Q: An exposed phenylalanine sits amid hydrophobic side chains and lysines on a helix of the target, an SRPBCC family protein from Adhaeribacter. A 63-residue minibinder is modelled against that helix.

The target sequence is: MKNHDVFDLTATIEIAKNPEIVFKYLADYTNDCKWRQEINRVEINIGTVAPGSLIIEDSFLSRRVPHYISKLQCQEFWENHRIVSETIQENLFWAKNTRVVEPLPNKAIKVTYQLQFDQSIVKHGLGFQLPKILVKFYTLVTMKKYLRVLRKNLEI

The starting binder is: MTLKEYEEKLDNAKDAEEGVNVAIDAYAEYGDDPKAKKLYKKIEKFMMENFDEFDEEDYEELL

Here is the predicted structure of the unmutated complex.
């Protein structure tokens, strides 16, 4: 069983905005630096993200690794609903990013943000290994912070 | 920073983010030091109080 090699964390937030507007913002990964604090920049090899699109992230992992280049490919794209991107085989560490937008009865929408990643990226960034519970705790706090910034940006 | 000082910072944490940063800093400094066990128990309690997403099995790995 491989649960101990991979982290899988999910966070949600409600946003008072049109689901099409929220989805378009999330689907443009070049916006990521505006709500994911660690992202230095993102490049997309073909205009808009679609199945097969290559997404190249430059992220700040730590002072030791200020530029971690991650290459992901869009695996799923369901307009106004769901985007899944997963690292390509040649990427140093495995990760999978899932973004879901769902309408709610009160004219708000729910964003679900799921991150799955190989525990080895933590050691790579820090130079030492943290206990898994601390990684989970930090990741969840960080994901909730990202979603709060996302909401602030969209509910202007 | 002393273990008592970390305990006080955790007690005074205003939100989950402050608490998690205290936990990481403490572990980075003390690691598996048996003297830190009391602090790690406080950290476990803090996590349980601030997050419903984790169960007892998740916390067993901290110690």
């Amino acid at each position: 069983m491989k649960n101990h090699d991979v982290f899988d964390l999910t966070a949600t937030i409600e946003i008072a905005k049109n689901p099409e507007i929220v989805f378009k913002y999330l689907a443009d990964y070049t916006n990521d630096c505006k709500w994911r604090q660690e992202i230095n920049r993102v490049e997309i090899n073909i205009g808009t993200v679609a199945p097969g699109s290559l997404i190249i992230e430059d992220s700040f992992l730590s002072r030791r690794v200020p530029h971690y280049i991650s290459k992901l490919q869009c695996q799923e794209f369901w307009e106004n609903h769901r985007i899944v991107s997963e690292t390509i085989q040649e990427n140093l560490f495995w990760a999978k990013n899932t973004r879901v937008v769902e309408p709610l009865p009160n004219k708000a929408i729910k964003v679900t943000y799921q991150l799955q990643f190989d525990q080895s990226i933590v050691k790579h960034g820090l130079g030492f290994q943290l206990p898994k519970i601390l990684v989970k705790f930090y990741t969840l706090v960080t994901m909730k912070k990202y979603l709060r910034v996302l909401r602030k940006n969209l509910e202007i | 920073m002393t273990l008592k000082e970390y305990e006080e910072k955790l007690d005074n944490a205003k939100d989950a983010e402050e608490g998690v940063n205290v936990a990481i800093d403490a572990y980075a400094e003390y690691g598996d030091d048996p003297k830190a066990k009391k602090l790690y128990k406080k950290i476990e309690k803090f996590m349980m109080e601030n997050f419903d997403e984790f169960d007892e099995e998740d916390y067993e790995e901290l110690l």

How do they meet?

A: That phenylalanine is target F137, surrounded by binder V20, F46, M47, F51 and F54. The binder's second helix reaches target F128, L130, P131, L134 and Y138, while its acidic side chains pair with target K136, K144 and K145. All structures and outcomes here are computed predictions about the interface, and no experiment supports them.

Q: Each step mutates the best design so far, beginning with that binder. What does D58N do?

A: It ranks about the same, so the starting design stays. Binder D58, in helix 4, gives up its salt bridge to target K136. The pose shifts, and N58 lies against target L9, T10 and L140, hydrogen bonding to the T10 backbone. These new contacts may offset the lost charge pair.

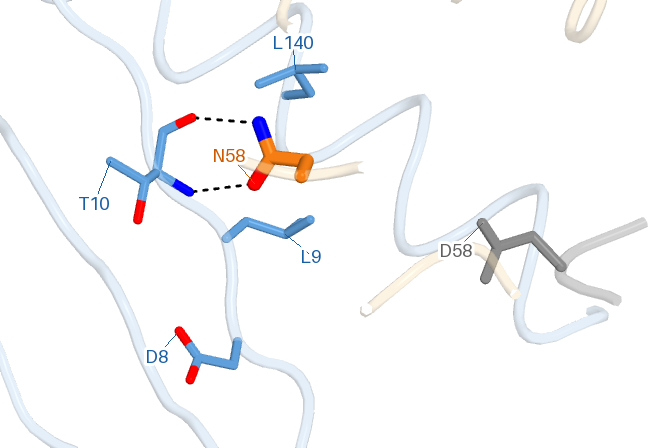
D58N with the old binder laid onto the new pose, showing the old side chain in gray, the new one in orange and target D8, L9, T10 and L140 in blue. Here and below, any dashes link polar atoms that lie close in one sampled model; the text goes by what most predictions agree on, which may be fewer bonds.

Q: What about Y27Q/M47F/E61R?

A: Computed binding goes down. Beforehand, binder Y27 rests on target L130, P131 and L134, M47 on target F137, and E61 on target K132. The variant cannot be placed reliably, so its contacts are unknown. Glutamine may cover that hydrophobic patch poorly, but any of the mutations could be responsible.

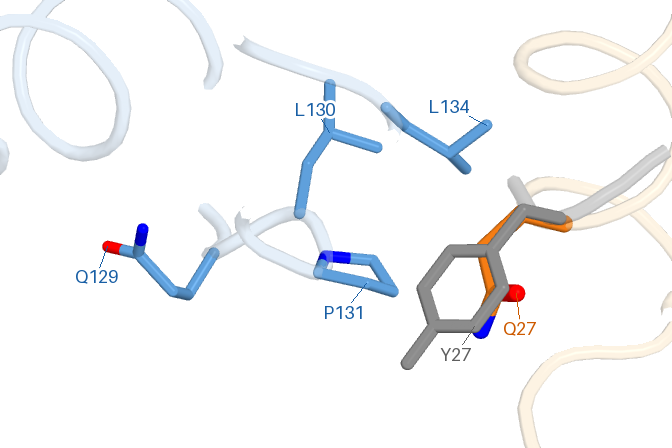
Y27Q near target Q129, L130, P131 and L134, with the variant laid onto the earlier pose.

Q: How does A16S/Y27L/I43V fare?

A: It ranks worse, again without a dependable pose. Binder A16 only grazes target F137 and V141 in the starting design, as I43 does target L134. Y27 has the most substantial contacts, so losing its broad ring is a plausible cause, though this step does not isolate it.

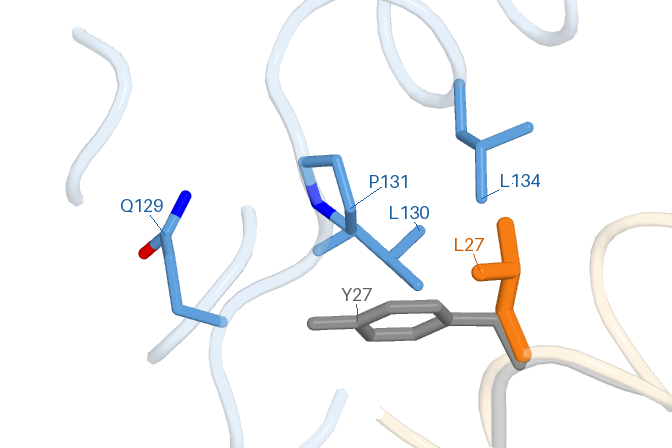
Y27L beside target Q129, L130, P131 and L134, with the variant superimposed on the earlier pose.

Q: And E44V/M48F/E53D?

A: The predicted effect is positive, and all three mutations carry forward. Binder positions 44 and 48, in helix 3, make no lasting target contact before or after. In the following loop, the shorter D53 still touches target L140 but lacks the salt bridge from E53 to target K144. Elsewhere, binder F51 gains contact with target K144, and E61 with target P131. These contacts do not reveal which mutation helps.

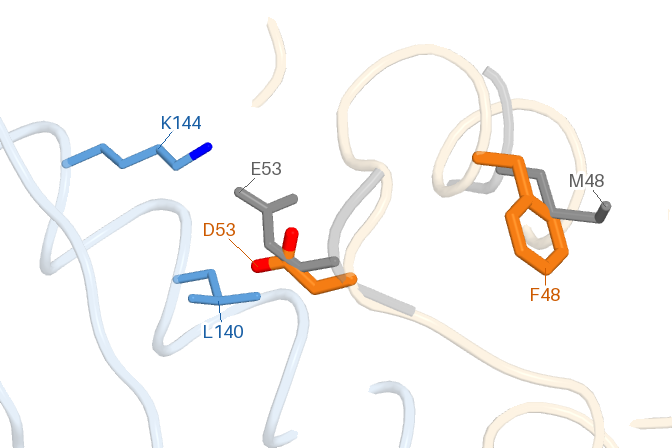
E53D and M48F, shown with target L140 and K144.

Q: What happens with F51D/D58E?

A: Computed binding goes up, making this the best design so far. Binder F51 lies across target F137, L140, V141 and K144, whereas D51 keeps the F137 contact and forms a salt bridge with K144. The longer E58 retains the bridge to target K136 and also reaches I133. Binder E61 gains a hydrogen bond to the target I133 backbone. Better pairing with the lysines is a likely reason, although neither mutation is tested alone.

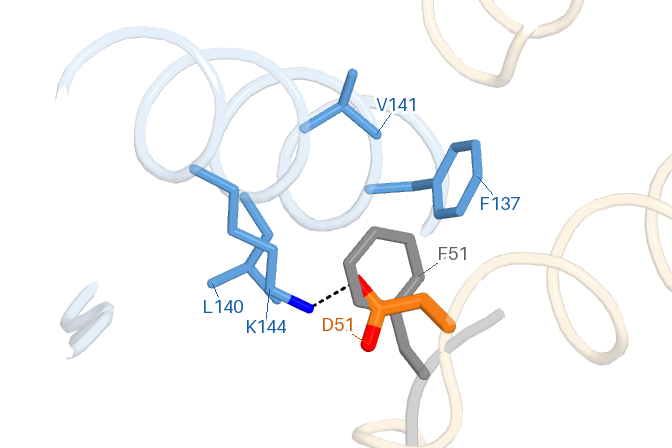
F51D beside target F137, L140, V141 and K144.

Q: What comes of V20L/Y27S/A36G?

A: It ranks far worse, and no trustworthy pose emerges. In the best design so far, binder V20 sits against target F137 and Y138, Y27 covers target P131 and L134, and A36 has no regular partner on the target. Serine removes a ring, leucine adds bulk and glycine can loosen a helix, so several explanations are possible.

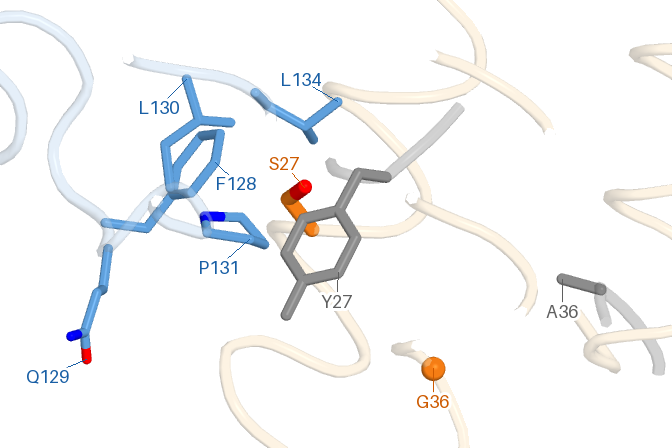
Y27S and A36G, shown with target F128, Q129, L130, P131 and L134.

Q: How about A23G by itself?

A: The predicted effect is negative. This position in binder helix 2 only brushes target L134 with either residue. Other contacts rearrange: binder F46 leaves target F137, for example, while Y27 gains target F128 and L130. The direct contact explains little, but glycine's flexibility may make the helix less stable.

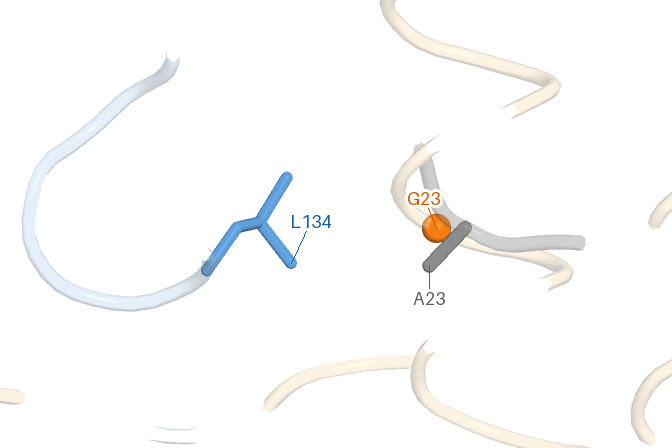
A23G next to target L134.

Q: And V20L on its own?

A: Computed binding goes down sharply. Leucine touches the same target residues as valine, F137 and Y138, so no lost contact accounts for it. Presumably the space between binder helix 2 and those rings suits compact valine better than a longer side chain. This mutation could also explain much of the result for V20L/Y27S/A36G.

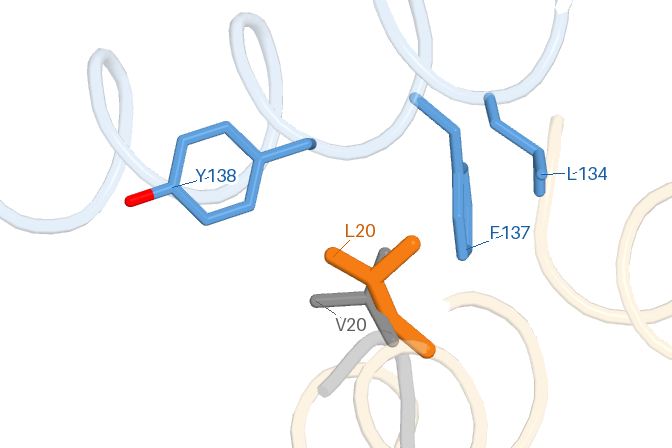
V20L among target L134, F137 and Y138.

Q: What does the charge reversal E61R do?

A: The design ranks worse. Binder E61, in helix 4, nestles against target P131 and K132 and hydrogen bonds to the backbone of K132 and I133. R61 makes no sustained contact. Backbone NH groups at the start of a helix are natural partners for a carboxylate, so glutamate probably caps the target helix. Arginine cannot accept those bonds and may be repelled by K132.

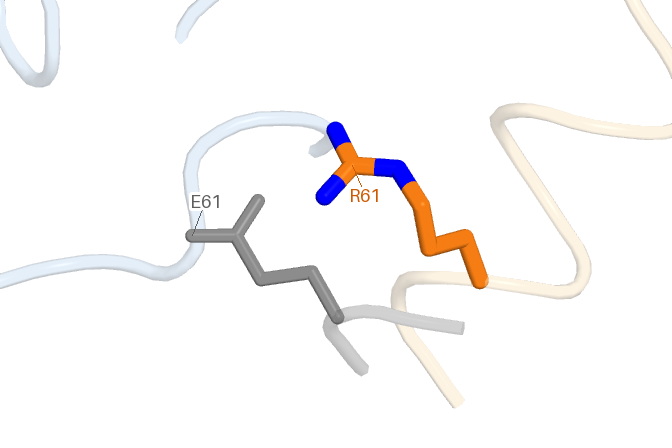
E61R with the old binder laid onto the new pose and no target residue near enough to draw.

Q: Where does F54W/E58S land?

A: Its predicted effect is negative. Binder F54 extends from the loop across target I133, K136, F137 and L140, whereas W54 finds no stable contact, suggesting that the larger ring does not fit. S58 loses the salt bridge to target K136 and only skims that residue and I133. Either loss could matter.

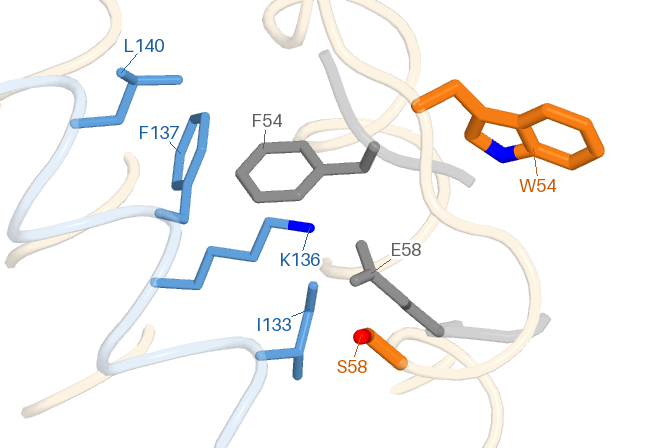
F54W and E58S with target I133, K136, F137 and L140.

Q: What is the result of I24K/F46S?

A: Computed binding goes down a long way, and the variant's placement is uncertain. Before the mutations, binder I24 meets target L130 and Y138, while F46 meets target F137. A charge and a small polar group probably suit these hydrophobic surfaces poorly, and they may disturb the binder's own packing too.

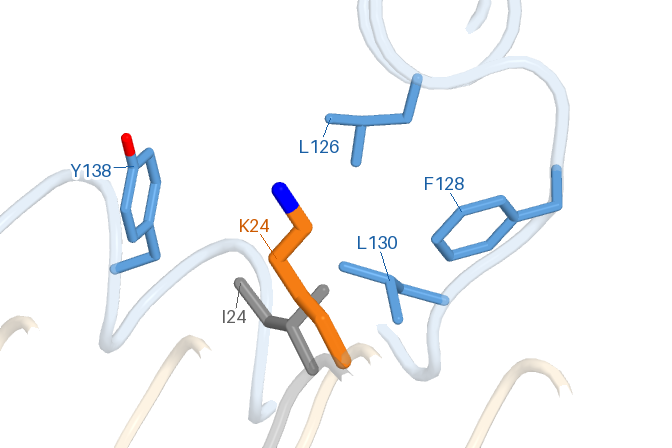
I24K near target L126, F128, L130 and Y138.

Q: What about D51E?

A: It ranks better and becomes the best design so far. Like aspartate, glutamate in this binder loop touches target F137 and forms a salt bridge with K144, but it also lies against the K144 side chain. The extra methylene appears to add packing while preserving the charge pair.

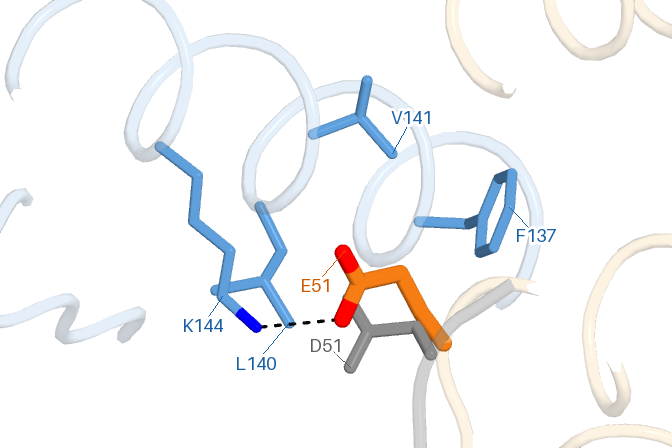
D51E beside target F137, L140, V141 and K144.

Q: How does M47F/E58F compare?

A: The predicted effect is strongly negative. Binder F47 meets target I133, L134 and F137, just as methionine does. F58 lies against target K132, I133 and K136 but cannot make the salt bridge to K136. The missing charge, or a rigid ring replacing flexible methionine, may outweigh the added contact.

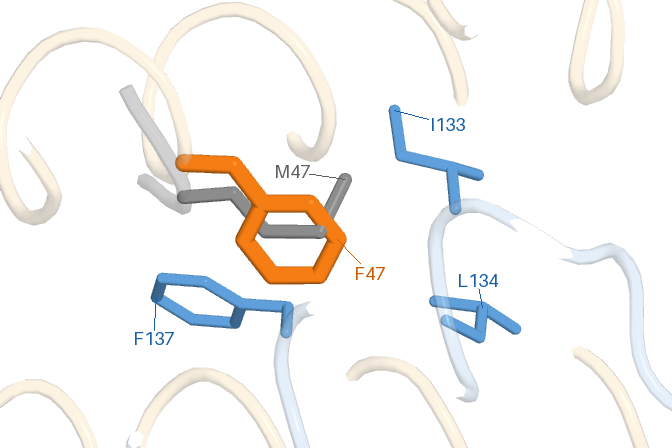
M47F against target I133, L134 and F137.

Q: And D53S/E58A?

A: This variant ranks far worse. In the best design so far, binder D53 touches target L140 and now forms a salt bridge with K144, while E58 pairs with target K136. S53 scarcely reaches L140, and A58 touches target I133 instead. Removing both acids opposite a lysine-rich surface is the likely cost, though their shares are unknown.

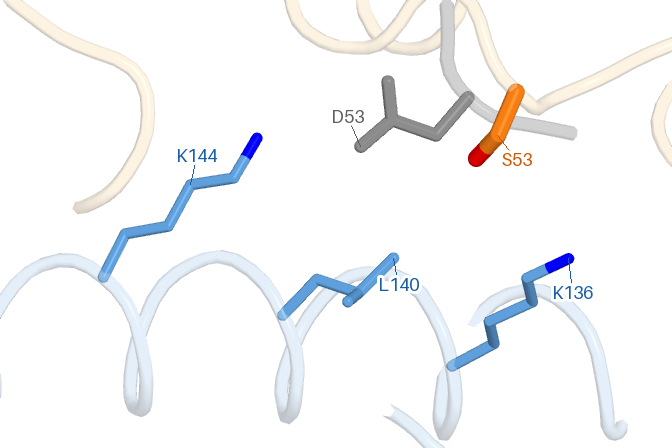
D53S with target K136, L140 and K144.

Q: What follows from E17H/Y59L?

A: Computed binding goes down steeply. Binder H17, in helix 2, contacts target V141 and K145, but glutamate's salt bridge to K145 disappears. In helix 4, L59 touches target I133 as tyrosine does. The lost charge pair is the more visible explanation, but the smaller side chain at 59 may contribute.

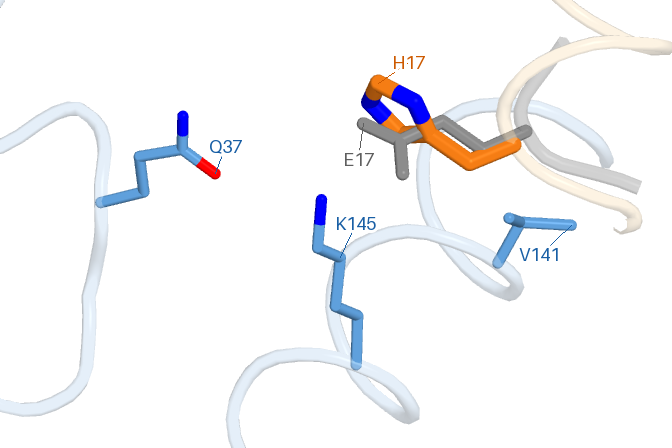
E17H near target Q37, V141 and K145.

Q: What does E17L/I24M/E51M do?

A: It has a large negative predicted effect. Binder L17 trades the salt bridge with target K145 for contact with V141. M51 likewise gives up target K144 and F137 for L140 and V141. M24 keeps isoleucine's partners, target L130 and Y138. Hydrophobic contact seems a poor substitute for these charge pairs, although the mutations cannot be judged separately.

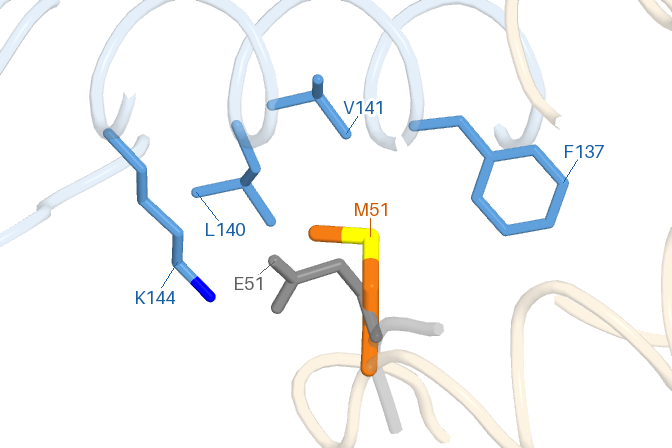
E51M beside target F137, L140, V141 and K144.

Q: Which design is best overall?

A: The one carrying E44V/M48F/F51E/E53D/D58E, with position 51 reached by way of aspartate. It ranks far better than the start, and its interface is predicted with confidence.

Its sequence is: MTLKEYEEKLDNAKDAEEGVNVAIDAYAEYGDDPKAKKLYKKIVKFMFENEDDFDEEEYEELL

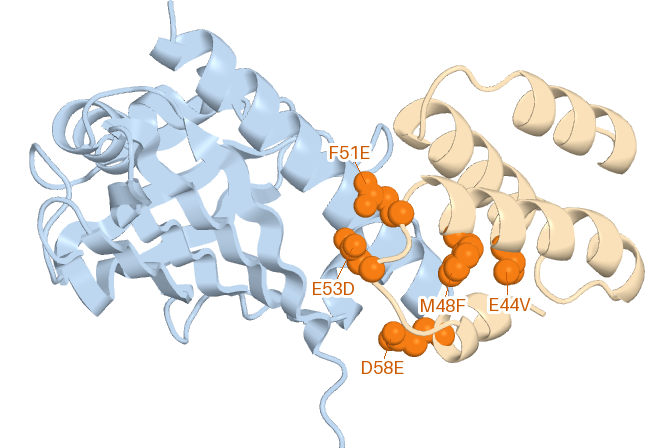
The whole final complex, with the target pale blue, the binder pale orange and side chains that differ from the start as orange spheres.

Q: So what does this target want from a binder?

A: The predictions favor a closely fitted hydrophobic center with an acidic rim. In the center, binder V20, F46 and M47 surround target F137, I24 and Y27 cover the patch formed by target L130, P131, L134 and Y138, and F54 lies across target I133, K136 and L140.

On the rim, they favor binder E17 opposite target K145, E51 and D53 opposite K144, E58 opposite K136, and E61 at the start of the target helix. Single mutations give the clearest support: valine over leucine at 20, alanine over glycine at 23, glutamate over aspartate at 51 and glutamate over arginine at 61. The acid at 58 is less certain, since asparagine ranks about level with aspartate in a shifted pose.

The combined mutations suggest, more tentatively, avoiding larger side chains at binder 47 and 54, polar residues at 24 and 46, and loss of the ring at 27. Variants that swap the rim's salt bridges for hydrophobic contact are predicted to bind much less well.